Designing a minibinder against the phage regulator AlpA

An arginine on a loop of the target meets three side chains from the first helix of the starting binder. Beside it lie a second arginine, a patch of nonpolar residues and a helix bearing two glutamines. The target is AlpA, a phage transcriptional regulator from Burkholderiaceae, and the binder is an 82-residue helical protein. All structures here are computed, and every effect on binding is judged from those models, without measurement.

Target sequence: MLCSIVLTLWLCSQEATEANEGKVAMKICLSLKEVAQALSLSQSTVQQLVREKRFPEPRLLSGRRVGWLTHEVQNWANARPVAKLLPPENSSTKKR

Starting binder: MLEEFLEVIDDAEEEGEDGQYNLLLMLYAYERKYESEPEISEVFKSIIRILEENIEDFYDEEKRKYYYGELRRIVEEFLANQ

Predicted complex (target, then binder):
């Protein structure tokens, strides 16, 4: 019982390591809709960030579509500041 | 080239709501691509102005249809004036 579950998780961990080579099948470019979904933002918010020069410039992919390299979007997300609005460790409820 | 852009406008309208944002980004790219051709660049600037000033109205189906019609008219007038 316990050994079967642990062995399965251990094997999945091994598979995940080898599956890193499968990242070649990941999407290289993201459309505006895909970027919005990936970041949990609206398309209007992403467009406004581009307009304000606070987001990577899109690439013209096909003459009829714009898009971004996936790493450009990830790099932008990684550079976002951490929100420090979480309650202190000893707090269990809102104070006000 | 501008005749092909009529298809880009059609694609944006066909997407329905939110299609205006991808179109805006396309227009920024095209304006930069053609900035050495002022007659073409001005067409793109005119369309960008309309989109940016009225972007909220594109959530209204009737207003959206009107504005896409205006965008096509601008392109068609330029083509007819060549």
């Amino acid at each position: 019982m316990l050994c079967s579950i642990v062995l399965t998780l251990w094997l999945c961990s091994q598979e995940a390591t080898e599956a890193n080579e499968g990242k070649v099948a990941m999407k290289i470019c993201l459309s505006l809709k895909e970027v919005a979904q990936a970041l949990s933002l609206s398309q209007s918010t992403v467009q406004q960030l581009v307009r304000e020069k606070r987001f990577p410039e899109p690439r013209l992919l096909s003459g009829r579509r714009v898009g971004w390299l996936t790493h450009e979007v990830q790099n932008w997300a990684n550079a976002r500041p951490v929100a420090k609005l979480l309650p202190p460790e000893n707090s269990s409820t809102k104070k006000r | 080239m501008l005749e092909e852009f009529l298809e880009v406008i059609d694609d944006a309208e066909e997407e329905g709501e939110d299609g205006q944002y991808n179109l805006l980004l396309m227009l920024y790219a095209y304006e930069r691509k053609y900035e050495s051709e002022p007659e073409i660049s001005e067409v793109f600037k005119s369309i960008i102005r309309i989109l940016e000033e009225n972007i909220e109205d594109f959530y209204d189906e009737e207003k959206r249809k009107y504005y896409y019609g205006e965008l096509r008219r601008i392109v068609e007038e330029f083509l007819a004036n060549q």

The binder's first helix faces that loop arginine, target R64, while its second helix runs across target Q47, V50, L60, V66 and W68. Each design is built on and compared with the best so far, called the working design. Changes are always to the binder, and target residues are marked as such.

1. E7→Q + Y28→R + Y30→H. E7 forms a salt bridge with target R64, Y28 hydrogen-bonds to target Q47, and Y30 to the backbone of target G63. Predicted affinity decreases relative to the starting binder, which remains the working design. The variant has no reliable pose, so its contacts cannot be read. Disturbing three polar links at once may be too much.

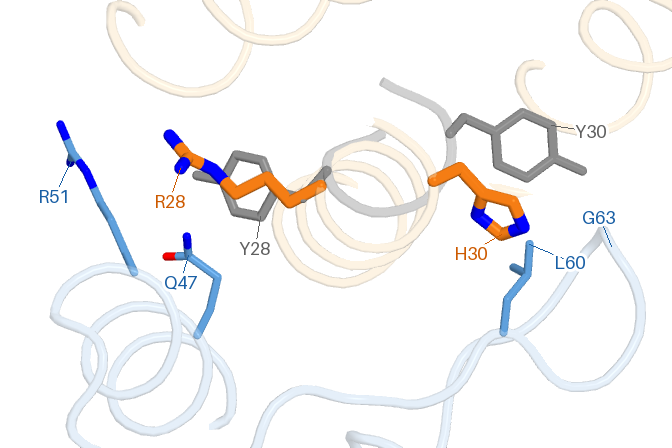
Y28→R and Y30→H overlaid on the earlier pose near target Q47, R51, L60 and G63, with old side chains gray, new ones orange and target residues blue. In every panel, a dashed line is a polar contact in that particular model; the discussion ignores those that don't recur across predictions.

2. E7→L + Y59→K. E7 pairs with target R64, while Y59 makes no lasting contact. Introducing these changes increases predicted affinity, and both carry forward. L7 lies against R64 and K59 stays off the interface; binder E15 loses its bridge to target R65, and L25 its contact with target V66. Arginine has a hydrocarbon stem that leucine can cover, which may explain the gain.

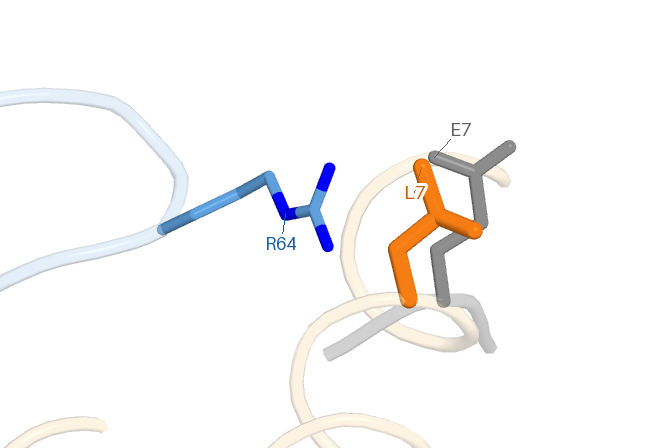
E7→L beside target R64.

3. N22→E + E56→D. N22 only grazes target L32 and V66, and E56 has no stable partner. Were the binder to take on this pair, the predicted result would be better binding, so this becomes the working design. E22 bridges to target R65, rests on V66 and hydrogen-bonds to its backbone, while binder L25 regains V66. Since D56 makes no steady contact, glutamate's reach and charge are the likelier cause.

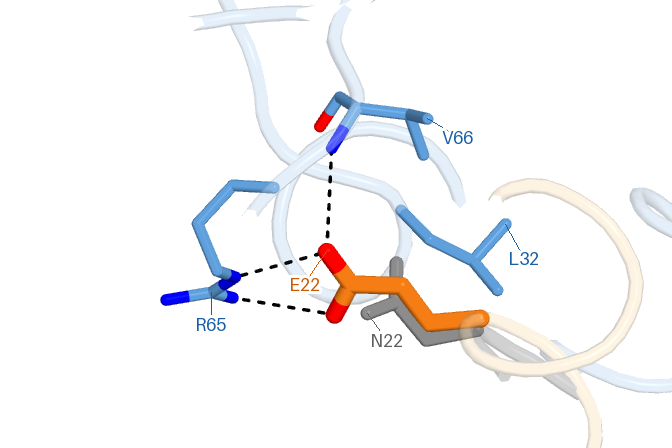
N22→E with target L32, R65 and V66.

4. L25→V. L25 sits among target L32, Q47, V50, V66 and W68. The variant is predicted to bind more tightly than the working design and replaces it. V25 keeps Q47, V66 and W68, gives up L32 and V50, and adds target P58. Binder Y28 now reaches V50, though E22 loses its backbone hydrogen bond. The smaller nonpolar side chain may let the helix seat better.

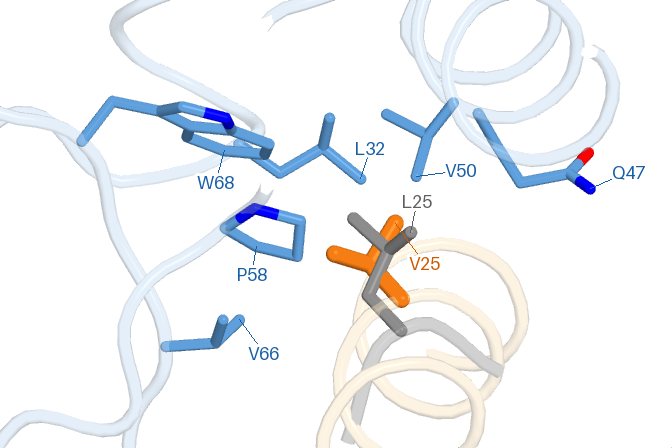
L25→V among target L32, Q47, V50, P58, V66 and W68.

5. V25→E + Y28→Q + A29→G. V25 occupies that largely nonpolar patch, Y28 contacts target Q47, V50 and R51, and A29 touches target L60. Predicted affinity decreases sharply, and the changes are dropped. No dependable pose emerges. Burying a charge, removing a ring and loosening the helix with glycine could each contribute.

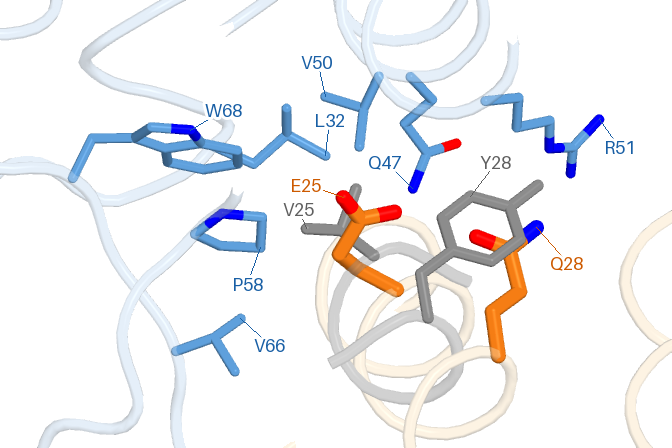
V25→E and Y28→Q with target Q47, V50, R51, P58, V66 and W68.

6. E22→D + R32→M. E22 and R32 form salt bridges with target R65 and E57, respectively. Introducing the pair lowers predicted affinity, so the working design stands. D22 touches target L32 instead, and M32 merely leans on E57. Aspartate seems too short to reach R65, and methionine has no charge to offer.

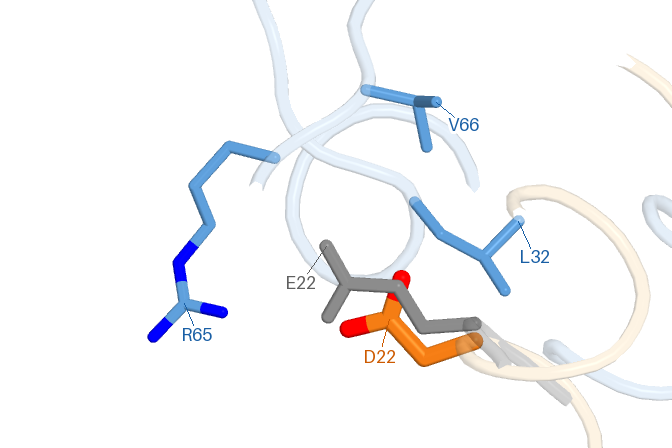
E22→D near target L32, R65 and V66.

7. D11→G + D18→N + R32→Q. D11 bridges to target R64, D18 brushes target Q43, and R32 bridges to target E57. Adopting these would bring a large predicted loss of binding, and they are set aside. G11 hardly meets the target, N18 has no steady contact, and Q32 shifts to target K53. Binder E15 recovers its bridge to target R65, apparently too little to offset the two lost.

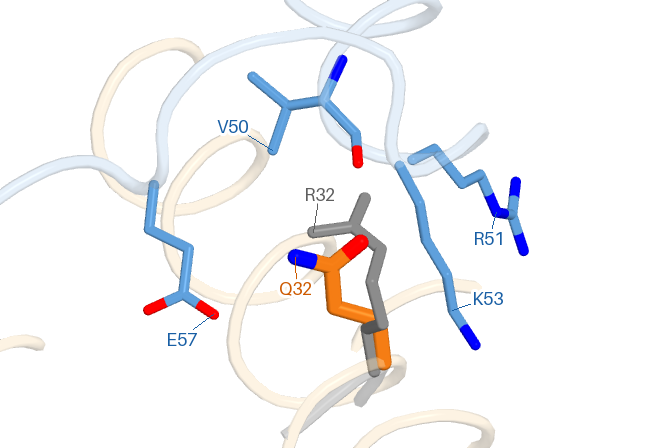
R32→Q near target V50, R51, K53 and E57, with the old binder overlaid on the new pose.

8. E22→A + Y30→F. E22 pairs with target R65; Y30 rests on target L60 and G63 and hydrogen-bonds to the G63 backbone. The modelled complex is less tight than the working design's, and neither change is kept. A22 touches only target L32. F30 retains L60 but, lacking a hydroxyl, cannot bond to G63. Either loss could be responsible.

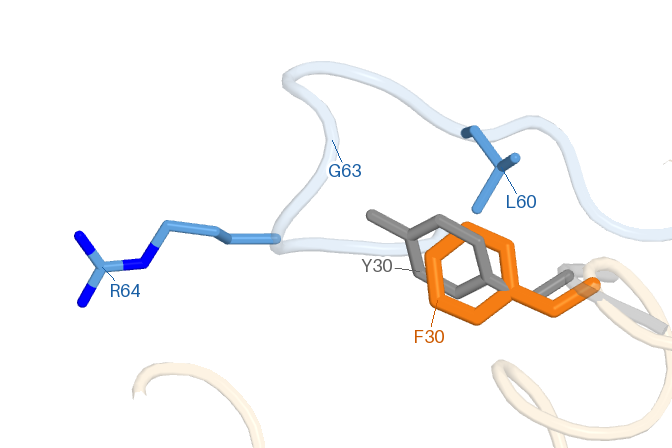
Y30→F beside target L60, G63 and R64.

9. V8→Q + L24→R + Y28→I. V8 lies against target R64, L24 against target Q47, and Y28 hydrogen-bonds to Q47 while covering target V50 and R51. Predicted affinity falls steeply, leaving the working design in place. Q8 adds a backbone bond to target G63, R24 still touches Q47, and I28 keeps V50 and R51. However, Q47 loses both its bond to position 28 and its contact with binder Y21, which may outweigh the additions.

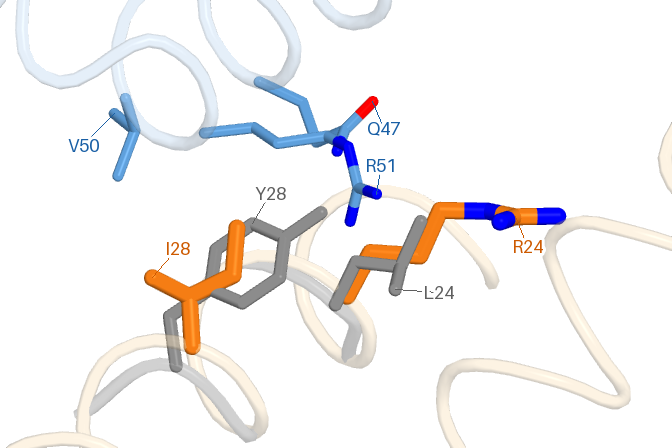
Y28→I and L24→R with target Q47, V50 and R51.

10. Y28→R + R32→F + E52→Y. Y28 spans target Q47, V50 and R51, R32 pairs with target E57, and E52 touches R51. Introducing all three greatly reduces predicted affinity, and none is retained. Y52 contacts R51 and hydrogen-bonds to Q47, but F32 finds no partner and R28 lands beside target K53. Repulsion between these like charges probably compounds the lost salt bridge.

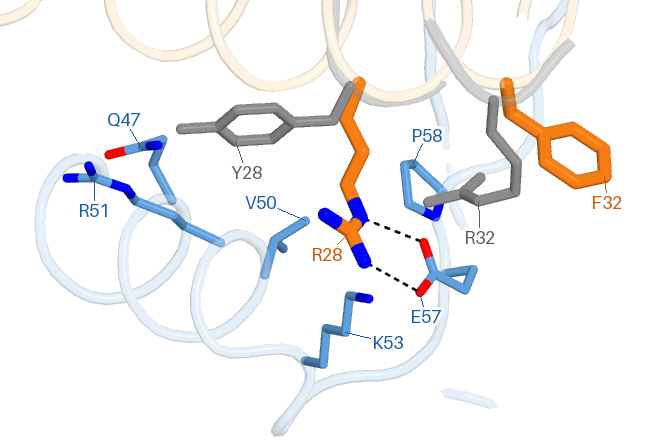
Y28→R and R32→F with target Q47, V50, R51, K53, E57 and P58.

11. M26→N. M26 stretches along target R64, R65 and V66. With this change, the binder would suffer a large predicted loss of binding, so methionine stays. N26 reaches only V66. As the sole change, it shows that this position matters, probably because a short, polar side chain leaves the surface along the two arginines uncovered.

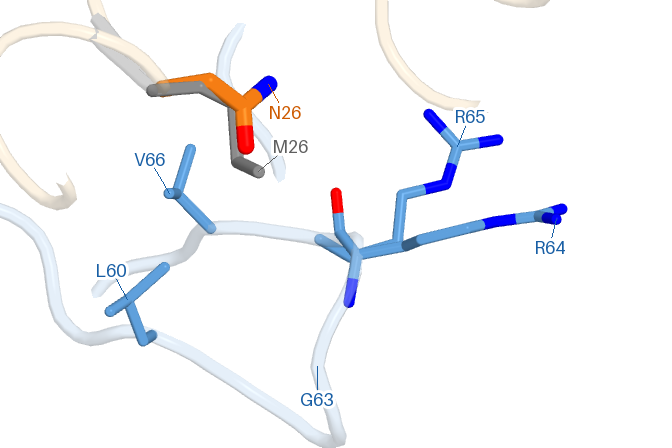
M26→N with target L60 and G63 through V66.

12. L24→E + V25→I + R32→K. L24 touches target Q47, V25 sits by target Q47, P58, V66 and W68, and R32 bridges to target E57. The variant is expected to bind less tightly and is discarded. E24 hydrogen-bonds to Q47 and I25 adds target L32 and V50, but K32 misses E57, and binder Y28 loses Q47, V50 and target R51. Extra bulk at 25 may displace the tyrosine, though the three effects cannot be separated.

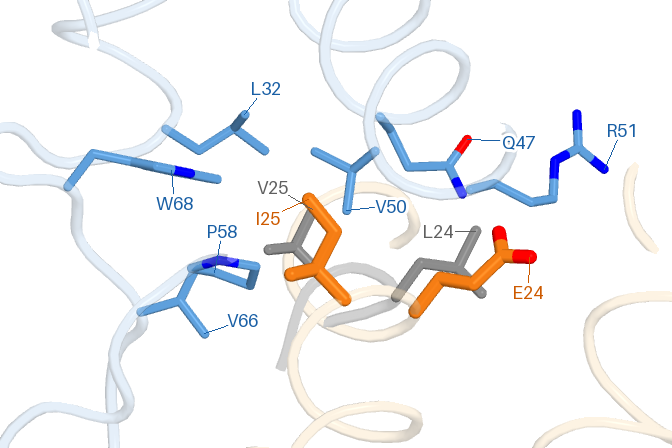
V25→I and L24→E with target L32, Q47, V50, P58, V66 and W68.

13. L7→D + M26→W. L7 lies against target R64, and M26 along target R64, R65 and V66. Predicted affinity is roughly maintained, and the working design is unchanged. D7 still touches R64. W26 hydrogen-bonds to the backbone of target G63, while binder Y30 switches from G63 to target S62. Contacts from V25 to V66 and from A29 to target L60 disappear, so gains and losses may cancel.

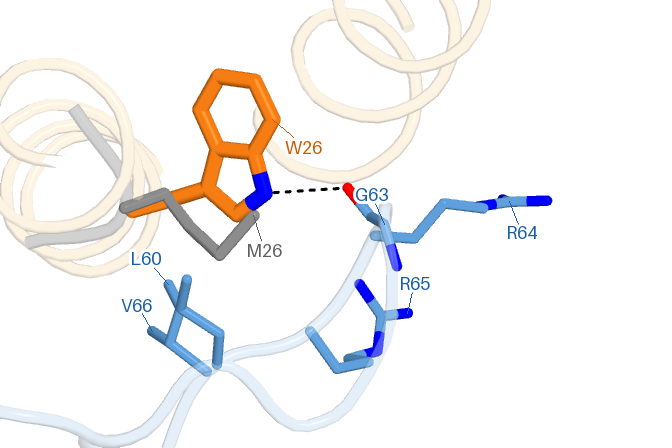
M26→W with target L60 and G63 through V66.

14. D18→E. D18 just brushes target Q43. Introducing glutamate leaves predicted affinity about the same, and it is not carried forward. The longer side chain does hydrogen-bond to Q43. A bond at the rim of an interface competes with water, which may be why it adds so little.

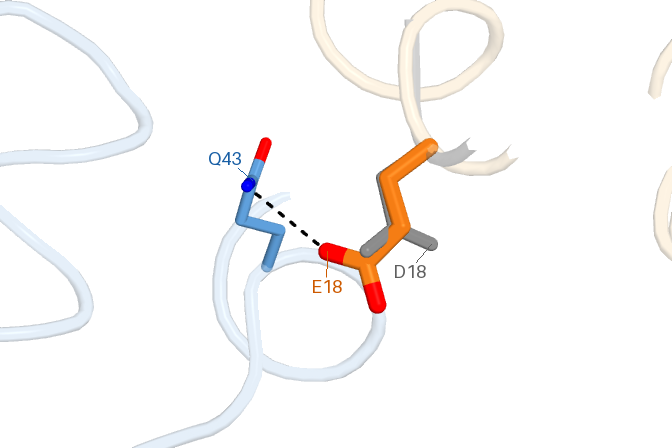
D18→E beside target Q43.

15. Y21→I + A29→E. Y21 covers target Q43, S44 and Q47, and A29 touches target L60. Taking on both would greatly weaken predicted binding, so both are dropped. I21 keeps those partners and adds target L32, E29 meets target P58 and L60, and binder Y28 loses target V50. A charge against nonpolar residues is a plausible cost, as is losing the broad ring.

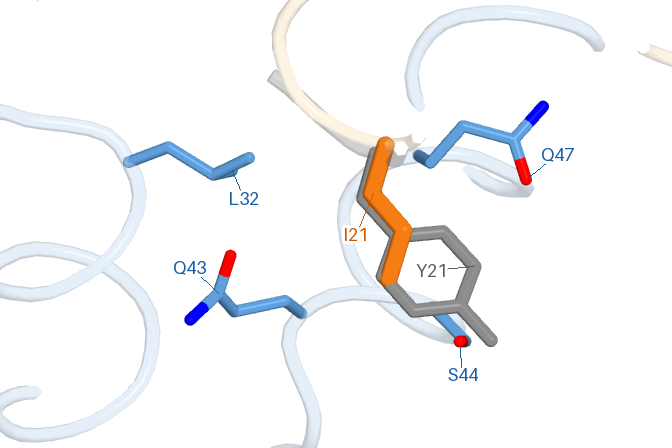
Y21→I with target L32, Q43, S44 and Q47.

16. D18→Y + Y28→S. D18 grazes target Q43, while Y28 engages target Q47, V50 and R51. The variant is predicted to bind less tightly, and the working design holds. Y18 also only grazes Q43, and S28 scarcely reaches V50 and target P58. Serine has a hydroxyl, but evidently lacks the length to deliver it to Q47.

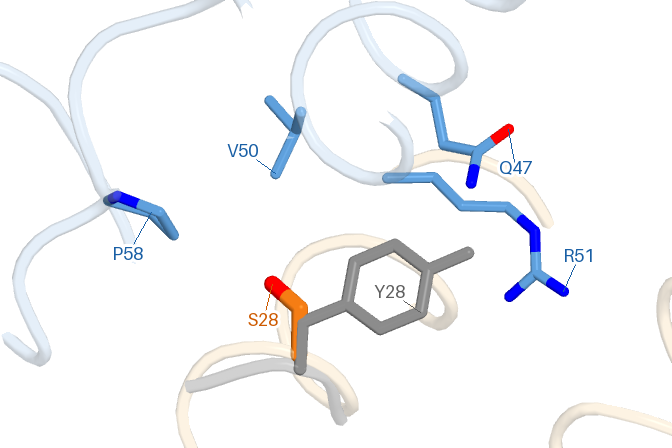
Y28→S with target Q47, V50, R51 and P58.

17. Y21→R + V25→A + E52→K. Y21 lies on the target's Q43–Q47 stretch, V25 in the nonpolar patch, and E52 against target R51. Predicted affinity drops heavily, and the changes are abandoned. The model finds no trustworthy pose. Alanine may underfill the patch, and two new positive charges may suit this arginine-rich surface poorly.

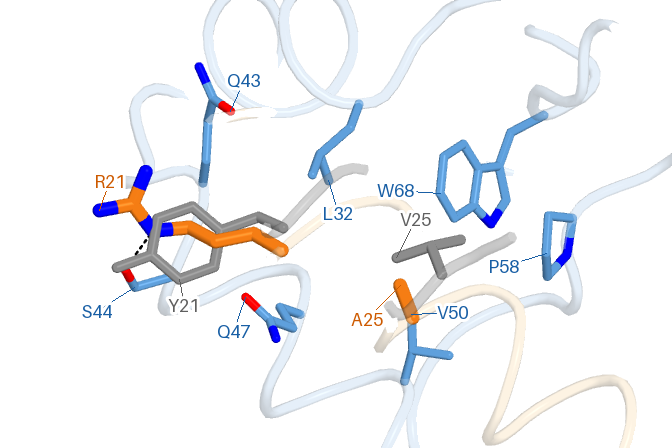
V25→A and Y21→R with target L32, Q43, S44, Q47, V50, P58 and W68.

18. E15→W + Y30→G. E15 now has no steady contact, and Y30 holds target L60 and G63. Introducing these changes cuts predicted affinity severely, so neither stays. W15 rests on target R65, but G30 has no lasting contact. Glycine gives up both packing and a hydrogen bond and may destabilize the helix, making it the likelier cause.

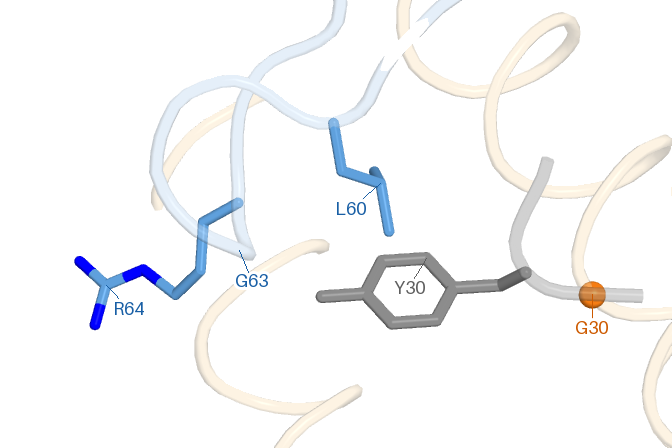
Y30→G beside target L60, G63 and R64.

19. E22→W + Y30→R + I47→M. E22 bridges to target R65, Y30 holds target L60 and G63, and I47 is off the interface. Were the binder to take on all three, predicted binding would improve, and this becomes the working design. W22 trades the salt bridge for packing on target V66. R30 preserves both the L60 contact and the G63 backbone bond, while M47 makes no steady contact. Tryptophan's broad surface may more than repay the lost bridge, but no change is tested alone.

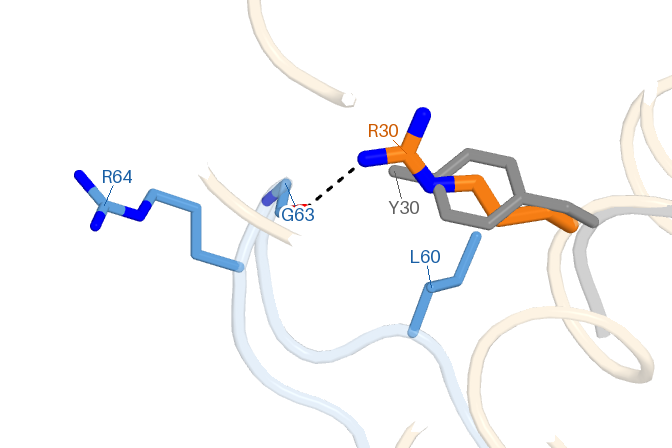
Y30→R beside target L60, G63 and R64.

Design 19 is the best overall, with a confidently modelled interface and far better predicted binding than the start. Relative to the starting binder, it carries E7→L + N22→W + L25→V + Y30→R + I47→M + E56→D + Y59→K.

Final binder: MLEEFLLVIDDAEEEGEDGQYWLLVMLYARERKYESEPEISEVFKSMIRILEENIDDFKDEEKRKYYYGELRRIVEEFLANQ

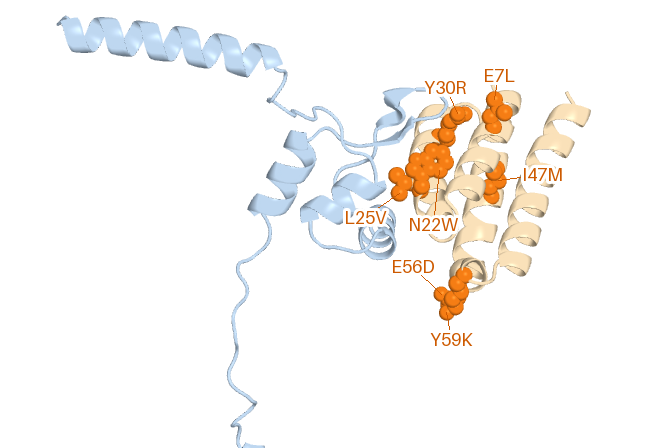
The final complex, with the target pale blue, the binder pale orange and side chains that differ from the start as orange spheres.

The predictions favor an interface carried by the binder's second helix. The clearest evidence, from single changes, supports compact, nonpolar valine at 25 against target P58, V66 and W68, and methionine over asparagine at 26 along target R64 to V66. Tryptophan at 26 appears tolerated.

Grouped changes suggest the rest. The models favor tyrosines at 21 and 28 around target Q47, alanine at 29 against target L60, and arginine at 32 to reach target E57. Position 30 does best with a long side chain that covers L60 and donates a hydrogen bond to the target G63 backbone, as tyrosine and arginine do. Position 22 favors glutamate or tryptophan, long enough to engage target R65 or V66. On the first helix, L7 and V8 pack against target R64 while D11 pairs with its charge.

The predictions argue against charges at 25 or 29, a positive residue at 28 near target K53, glycine at contact positions, and shortening the side chains that reach the target's charges and backbone. An extra hydrogen bond at the rim, as at 18, is expected to bring little.